Tuning a minibinder against a DUF4440 domain protein

The starting design is a 71-residue minibinder with three helices and a short strand. Its strand pairs with a strand of the target, a DUF4440 domain-containing protein from Bacteroidota, while its second and third helices rest against the neighbouring surface. All structures and binding changes here come from computer prediction, and none is measured in the lab.

Target sequence: MNKTINLKEQILELSLEKFRRKTFGQIDRVADLFDDGLEFTHLTGRMTSKSEWILQLRAKTFIYNKVKPQEHRVEVYGDMPVSVGKAWFTVNDGRIYKLIYTEVYTIKMGEWKLVPLYTRSYIKNERKWKEGN

Starting design: MSEEEKKVLEIYKKELEEVLKEAEKNSGKISRKTLEELLKKFTNVTIISDDDDDSLFELQVKIVRRLAKLR

Here is the predicted structure of the unmutated complex.
């Protein structure tokens, strides 16, 4: 109970730091928060790998201008925090979206990383899943 | 919001509702296979929300809370 509350606070701060890095254009430091196997589902339903997405952010084909968090909830599944949040995002040419996001975290080499939700079966099939959509 | 984005949102909303129904059927204990199937639908996803409608946010929160109670 008490450990879960402390963990929820840590994940909230990490998520806010992620937004700060995105809006300050610190893309390499954003990449530091992402597990290498992380995939992103975009508004069109298209998925990109971490490397594809980071390339787009570095090339400024997608830009985070501003993020205004509204609400953020964290629950712990085993030893993995799962967060659901909503925030206003100003992106690209100034377009504004209200976005809902769900994030899964785990510790890797002493650092919290945003990760896909893992099972043993899921991890083994990562490459095939990306190719098969 | 474009028509394409509206279609993606509706598909996702229906998928989340199905995940919730399945999680509710399995309250308490759940097979590993069923858990893996539910979790594959629940990934790191960012979606557009309607300004006046928090129902999708509350649905995602409810699902996460339900899954956190399952083994």
């Amino acid at each position: 109970m008490n450990k879960t509350i402390n963990l929820k606070e840590q994940i909230l701060e990490l998520s806010l730091e992620k937004f700060r890095r995105k809006t300050f254009g610190q893309i390499d430091r954003v990449a530091d928060l992402f597990d290498d196997g992380l995939e992103f589902t975009h508004l069109t339903g298209r998925m990109t790998s971490k490397s594809e997405w980071i390339l787009q952010l570095r090339a400024k084909t997608f830009i985070y201008n501003k993020v205004k968090p509204q609400e953020h909830r964290v629950e712990v599944y085993g030893d993995m925090p799962v967060s659901v949040g909503k925030a206003w995002f100003t992106v690209n040419d100034g377009r504004i979206y209200k976005l809902i996001y769900t994030e899964v975290y785990t510790i890797k080499m002493g650092e919290w990383k945003l990760v896909p939700l893992y099972t043993r079966s899921y991890i083994k099939n990562e490459r095939k899943w990306k190719e098969g959509n | 919001m474009s028509e394409e984005e509206k279609k993606v949102l509706e598909i996702y909303k229906k998928e989340l509702e199905e995940v919730l129904k399945e999680a509710e059927k399995n309250s308490g204990k759940i097979s590993r296979k069923t858990l893996e199937e539910l979790l594959k639908k629940f990934t790191n996803v960012t979606i557009i929300s309607d300004d006046d409608d928090d129902s999708l946010f509350e649905l995602q929160v409810k699902i996460v809370r339900r899954l956190a109670k399952l083994r």

Each round mutates the best design so far and is judged against it. Mutated residues belong to the binder, and the residues they contact belong to the target.

Round 1. What do Asp51Val and Phe57Val do? Asp51, in a loop, touches Trp88. Phe57, on the third helix, covers Glu71, Val84, Gly85, Lys86 and Ile100.

Result: Predicted binding is weaker, and the variant cannot be placed reliably. Valine is probably too small to replace the ring, though the loop mutation may contribute.

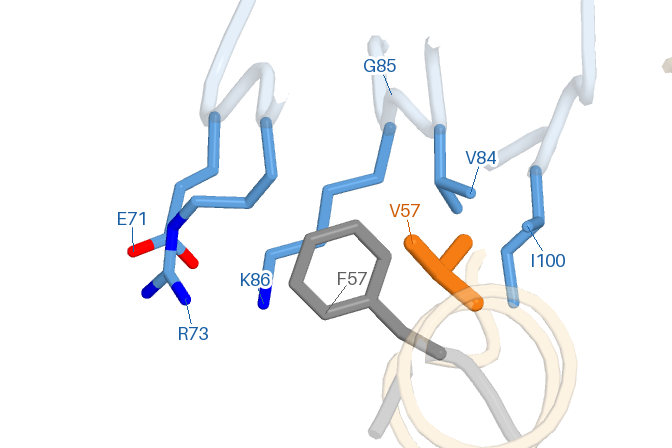
Phe57Val, overlaid on the earlier pose near Val84, Lys86 and Ile100, with the old side chain gray, the new one orange and target residues blue. Here and below, any dashes link polar atoms that lie close in one sampled model; a bond that most other predictions lack is treated as absent in the text.

Round 2. How about Glu36Arg with Arg65Trp? Glu36, on the second helix, has no lasting contact. Arg65, on the third, forms a salt bridge with Glu75 but lies near the like-charged Arg73.

Result: Computed binding goes down, with no dependable pose. Losing the positive charge beside Glu75 is one possible cause.

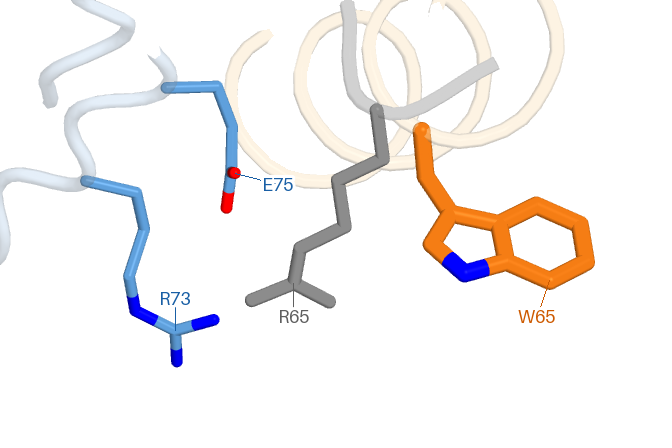
Arg65Trp, overlaid on the earlier pose beside Arg73 and Glu75.

Round 3. What follows from Leu56Trp and Phe57Glu? Both original side chains lean on Ile100, and the ring extends to Val84 and Lys86.

Result: Predicted binding is far weaker, and the placement is uncertain. A carboxylate likely suits this partly hydrophobic patch poorly, and tryptophan may crowd it.

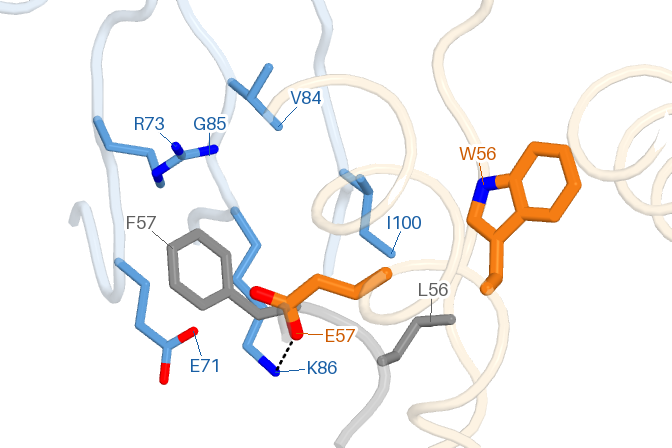
Phe57Glu and Leu56Trp near Glu71, Val84, Lys86 and Ile100.

Round 4. What if Arg32Tyr, Asp50Trp and Phe57Asp come together? Arg32 makes no regular contact, Asp50 grazes Lys98, and Phe57 lies across Val84 and Ile100.

Result: Computed binding drops sharply, leaving no trustworthy pose. Again an acid replaces the ring near the acidic Glu71, a plausible culprit among the three.

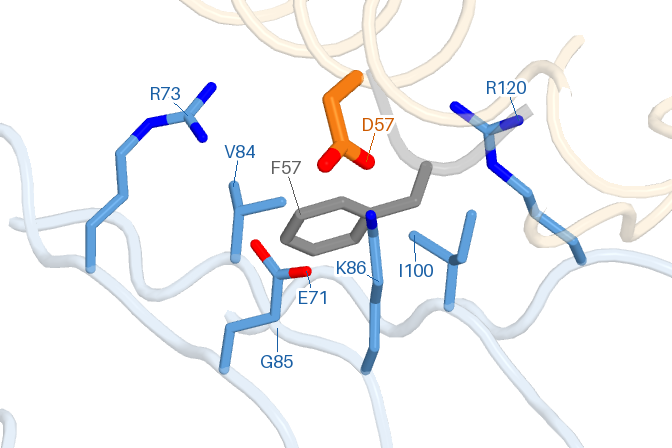
Phe57Asp near Glu71, Val84, Lys86 and Ile100.

Round 5. How do Ile47Leu, Phe57Ile and Gln60Leu fare? Ile47 pairs its backbone with Ile100, which Phe57 also touches, and Gln60 hydrogen-bonds to Thr102.

Result: The set is predicted to impair binding, and the pose is unresolved. Hydrophobicity alone may not suffice at position 57, although the other mutations cloud that reading.

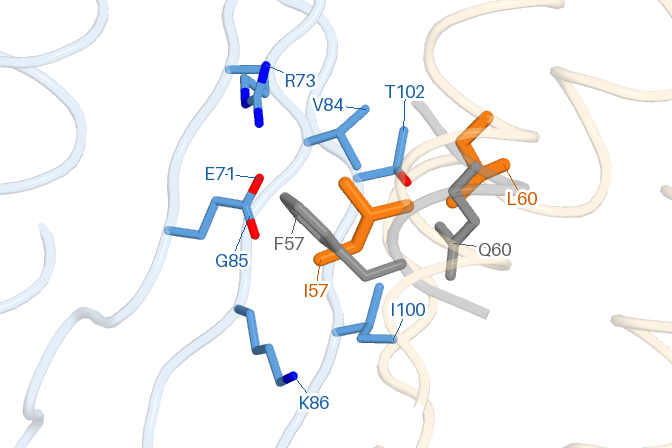
Phe57Ile and Gln60Leu near Val84, Ile100 and Thr102.

Round 6. What comes of Leu39Ile and Ala68Ser? Leu39, on the second helix, rests on Leu117. Ala68, on the third, brushes Glu75, Val76 and Tyr77.

Result: Predicted binding is about the same, so neither is kept. Ile39 adds Tyr77 and Val82 and Ser68 meets Glu75, while Asp51 leaves Trp88. These modest shifts may cancel.

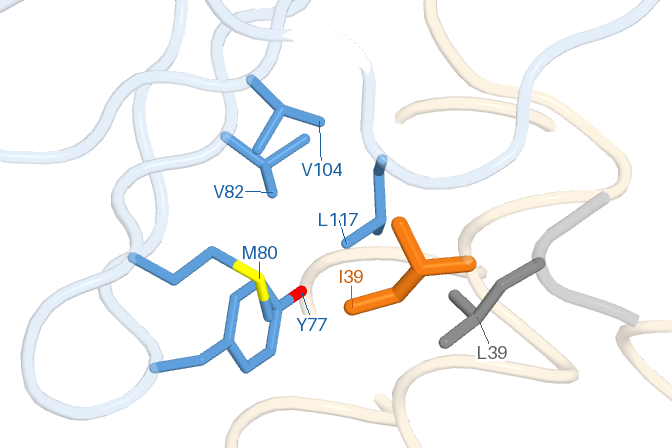
Leu39Ile near Tyr77, Val82 and Leu117.

Round 7. And Leu39Glu with Ile48Leu? Leu39 contacts Leu117, while Ile48, on the strand, lies against Leu43 and Tyr97.

Result: Computed binding goes down, and no clear pose emerges. Since isoleucine is tolerated at 39, putting a charge beside Leu117 may be the trouble, but Leu48 could share the blame.

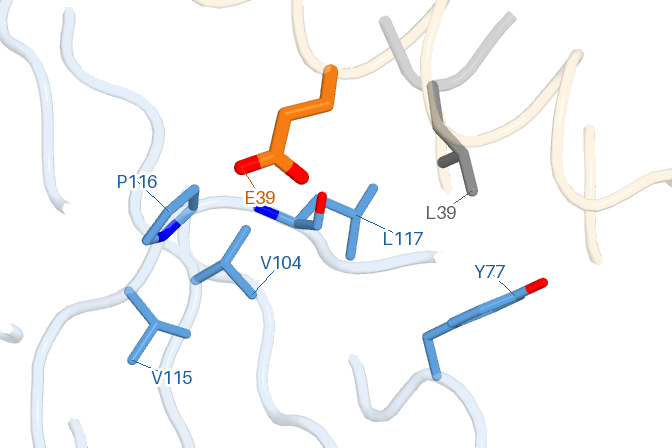
Leu39Glu, overlaid on the earlier pose near Tyr77, Val104 and Leu117.

Round 8. What happens with Val61Tyr and Arg65Lys? On the third helix, Val61 touches Arg73 and Val84, and Arg65 pairs with Glu75.

Result: Predicted binding hardly changes, and the pair is set aside. Tyr61 hydrogen-bonds to Glu75 but leaves Val84, and Lys65 touches Glu75 without the salt bridge. The exchange seems roughly even.

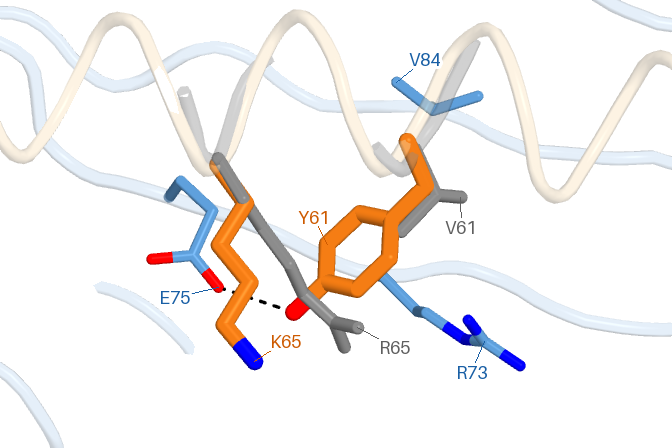
Val61Tyr and Arg65Lys beside Arg73, Glu75 and Val84.

Round 9. Where do Val8Gln and Ile48Val lead? Val8, on the first helix, has no persistent partner, and Ile48 meets Leu43 and Tyr97.

Result: Computed binding stays about level, so the starting design remains. Val48 keeps Tyr97, while Gln8 and the binder's Leu9 take up Leu43, perhaps compensating for the shorter side chain.

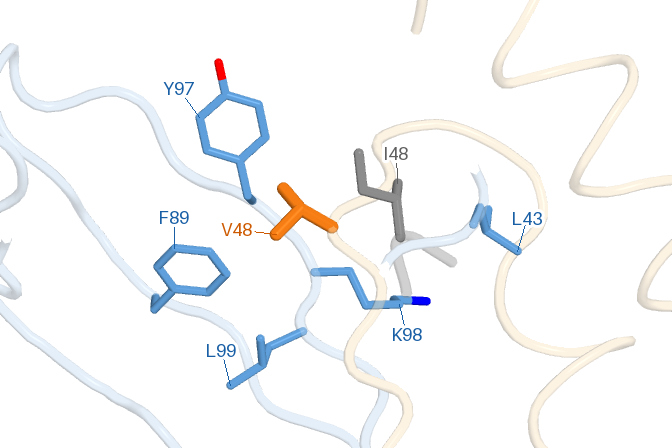
Ile48Val near Leu43, Tyr97 and Leu99.

Round 10. What about Glu5Met, Phe42Thr and Ile48Leu? Glu5, on the first helix, holds no stable contact. Phe42, on the second, touches Thr102, and Ile48 touches Leu43 and Tyr97.

Result: Predicted binding is weaker, without a credible pose. Leu48 recurs from round 7 and may fit poorly, but losing the Phe42 ring is another candidate.

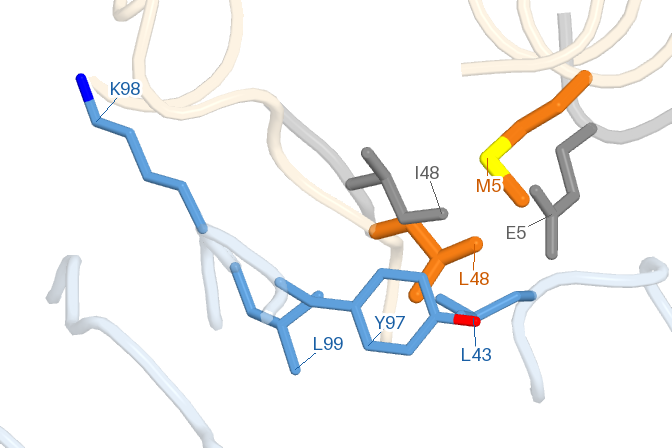
Ile48Leu and Glu5Met, overlaid on the earlier pose near Leu43 and Tyr97.

Round 11. How does the design take Asp51Glu and Val64Gln? Asp51 touches Trp88, and Val64, on the third helix, sits against Glu75, Val82 and Val84.

Result: The pair is predicted to improve binding and is carried forward. Glu51 keeps Trp88. Gln64 hydrogen-bonds to Arg73 and the backbone of Val82, and gains a backbone-mediated bond with Tyr77. Its longer, polar side chain probably reaches partners that valine cannot bond with.

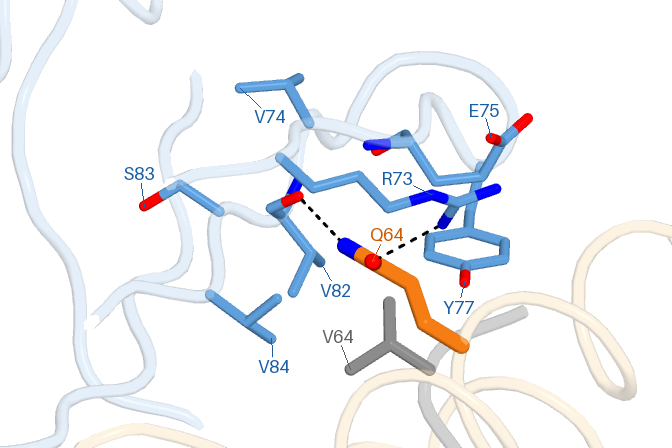
Val64Gln among Arg73, Glu75, Tyr77, Val82 and Val84.

Round 12. What is the effect of Glu4Ile, Lys40Leu and Thr46Tyr? Glu4 skims Thr44, Lys40 lies along Leu117 and Tyr118, and Thr46, on the strand, meets Leu99 and Tyr101.

Result: Computed binding falls steeply, and the pose becomes unreliable. Tyrosine may be too bulky between the paired strands, or the lysine may be missed.

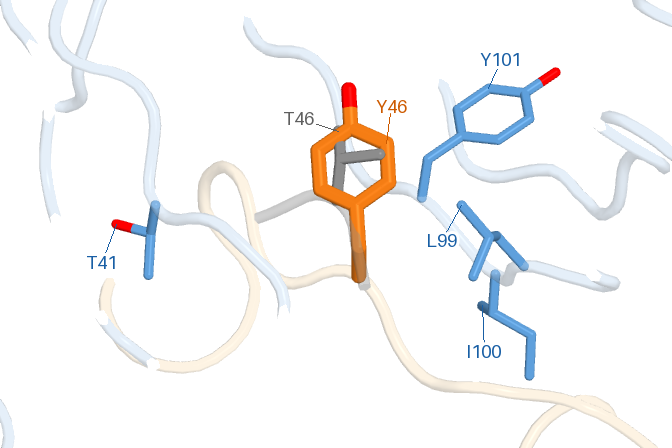
Thr46Tyr near Thr41, Leu99 and Tyr101.

Round 13. What do Ile47Val, Ile48Ala and Gln60Leu bring? Ile47 pairs with the backbone of Ile100, Ile48 contacts Leu43, Tyr97 and Leu99, and Gln60 now rests on Thr102.

Result: Predicted binding is stronger, and all three are kept. Val47 preserves the pairing, Ala48 only brushes its neighbours, and Leu60 spans Val84 and Thr102. A slimmer strand may settle more easily while leucine covers hydrophobic surface. Leu60 also appears in round 5, so that loss likely reflects its companions.

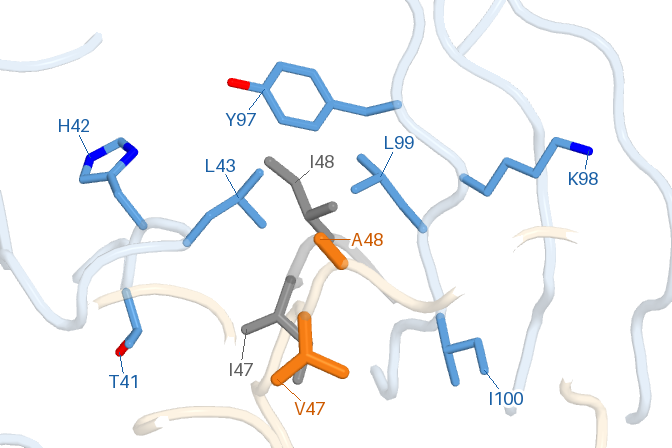
Ile48Ala and Ile47Val near Leu43, Tyr97, Leu99 and Ile100.

Round 14. What about Val8Phe, Ser49Val and Asp50Pro? Val8 now touches Thr44. Just past the strand, Ser49 pairs with the backbone of Lys98 and touches Ile100, while Asp50 has no regular partner.

Result: Computed binding goes up, making this the best design so far. Phe8 spreads over Thr41, Leu43, Thr44, Gly45 and Tyr122, and Val49 keeps the pairing while lying against Lys98 and Ile100. The ring probably anchors the first helix, and proline may stiffen the loop, but their shares are unknown.

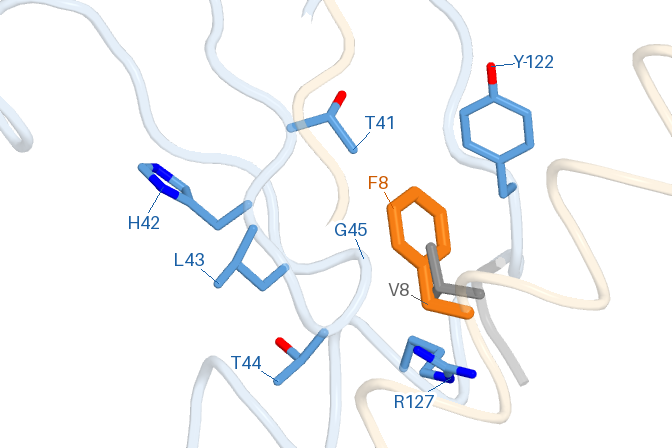
Val8Phe near Thr41, Leu43, Thr44, Gly45 and Tyr122.

Round 15. How do Glu5Arg, Thr43Arg and Leu56Asn play out? Glu5 now touches Leu43 and hydrogen-bonds to Tyr97. The binder's Thr43, in a loop, meets Val104, and Leu56 meets Ile100.

Result: Predicted binding is much weaker. Arg5 loses Tyr97, Arg43 trades Val104 for a backbone bond with Thr102, and Asn56 scarcely reaches Ile100. Phe8 also loses much of its patch, suggesting the first helix shifts.

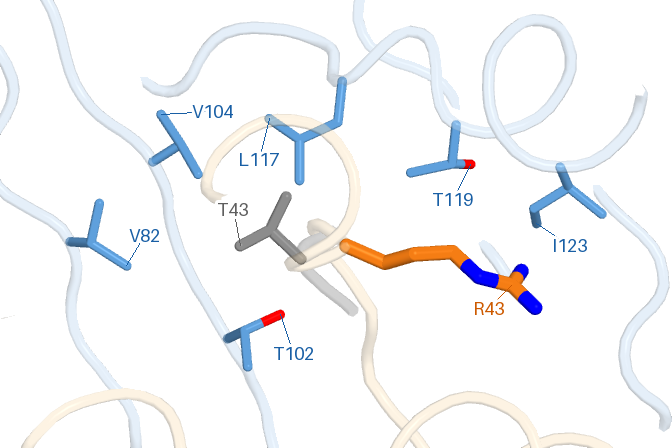
Thr43Arg near Thr102, Val104 and Leu117.

Round 16. What do Arg32Glu, Glu51Asp and Arg71Gln change? Arg32 forms a salt bridge with Asp79, and Glu51 contacts Trp88 and Lys98. The terminal Arg71 bridges to Glu75, bonds to the Val76 backbone and touches Tyr77.

Result: Computed binding is essentially unchanged, and none is adopted. Both salt bridges vanish, so they seem dispensable, though Gln71 adds a bond to the Gly78 backbone. Asp51 keeps the same partners, hinting that Gln64 drives the gain in round 11.

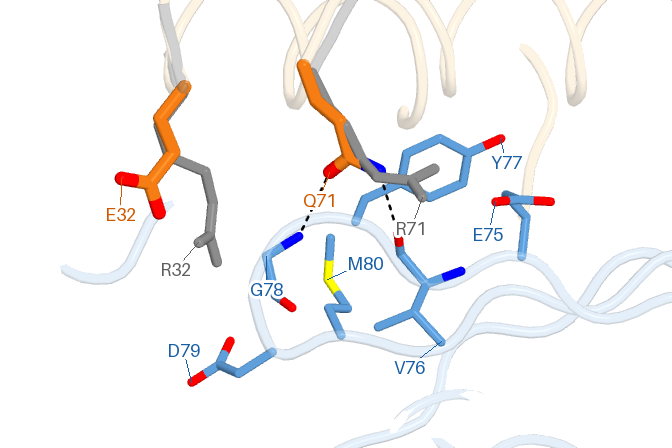
Arg71Gln and Arg32Glu near Glu75, Val76, Tyr77 and Asp79.

Round 17. What follows from Phe8Ser, Lys40Leu and Ala68His? Phe8 covers the patch around Leu43 and Tyr122, Lys40 touches Leu117, and Ala68 touches Glu75.

Result: The set is predicted to impair binding severely. Ser8 only grazes Leu43, Leu40 moves to Arg120, and His68 hydrogen-bonds to Glu75. Losing the ring is the likeliest cause, though Leu40 also features in round 12.

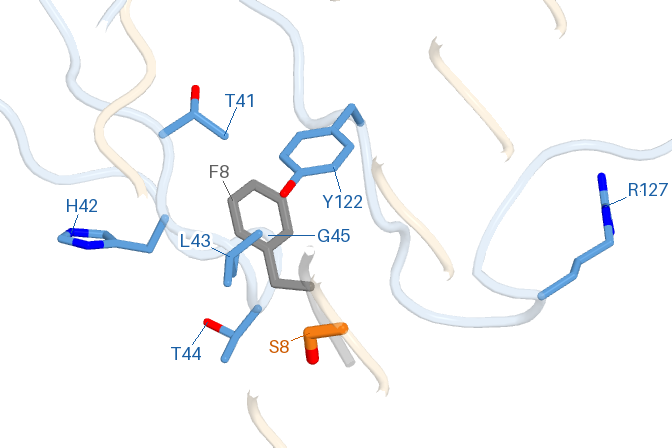
Phe8Ser near Thr41, Leu43, Thr44 and Tyr122.

Round 18. How about Glu15Asp, Lys40Arg and Arg71Thr? Glu15 brushes Tyr122, Lys40 rests on Leu117, and Arg71 engages Glu75, Val76 and Tyr77.

Result: Predicted binding holds about steady, and the variant is not kept. Asp15 loses its faint contact, Arg40 retains Leu117, and Thr71 keeps only Tyr77. Arginine appears a fair substitute for lysine, and the terminus again looks forgiving.

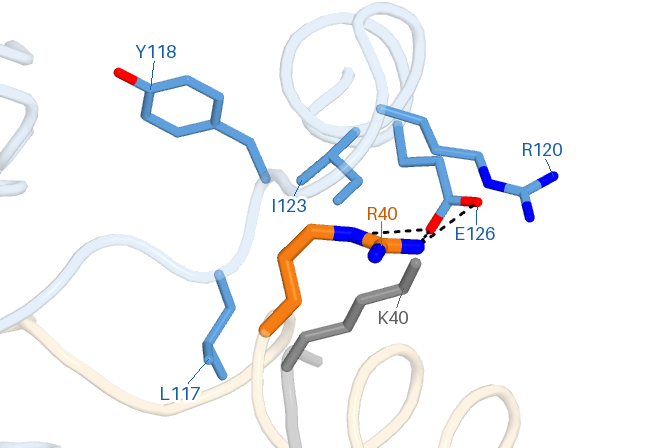
Lys40Arg near Leu117, Tyr118 and Arg120.

Round 19. What comes of Glu4Ser and Phe57Arg? Glu4 touches Thr44, and Phe57 covers Glu71, Val84, Gly85, Lys86 and Ile100.

Result: Computed binding goes far down. Ser4 keeps Thr44. Arg57 forms a salt bridge with Glu71 but abandons the rest of the patch, and Glu51 loses Trp88 and Lys98. A charge pair apparently cannot replace the ring's broad coverage.

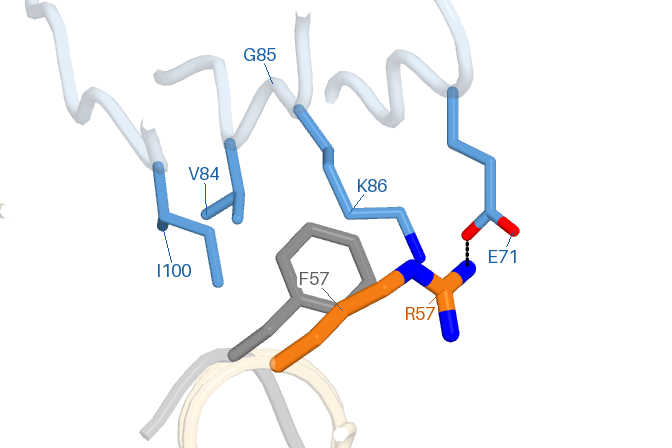
Phe57Arg near Glu71, Val84, Lys86 and Ile100.

The best design overall comes from round 14 and carries Val8Phe, Ile47Val, Ile48Ala, Ser49Val, Asp50Pro, Asp51Glu, Gln60Leu and Val64Gln. Its predicted binding is far stronger than the starting design's, and its interface is modelled with confidence.

Final design: MSEEEKKFLEIYKKELEEVLKEAEKNSGKISRKTLEELLKKFTNVTVAVPEDDDSLFELLVKIQRRLAKLR

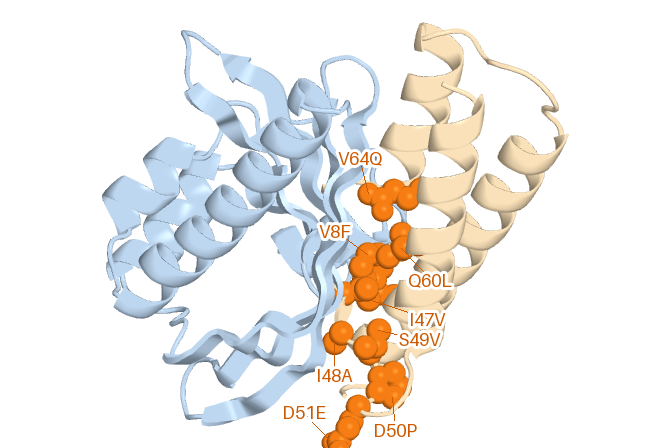
The whole final complex, with the target pale blue, the binder pale orange and side chains that differ from the start as orange spheres.

For this target, the predictions favor a binder strand whose backbone pairs with the target's Lys98, Ile100 and Thr102, with compact side chains at binder positions 46 to 49. They favor phenylalanine on either side: at 57, over the target's Val84 to Lys86 and Ile100, and at 8, over its Thr41 to Gly45 and Tyr122. Binder positions 39, 56 and 60 suit aliphatic side chains, 64 suits glutamine's hydrogen bonds, 40 takes lysine or arginine, and 51 takes either acid. The salt bridges from 32 and 71 appear optional.

The predictions argue against small, aliphatic or charged replacements at 57, serine at 8, a charge at 39, tyrosine at 46, and leucine at 40 or 48. Because every round combines mutations, these preferences are inferences, with the repeated pattern at position 57 the best supported.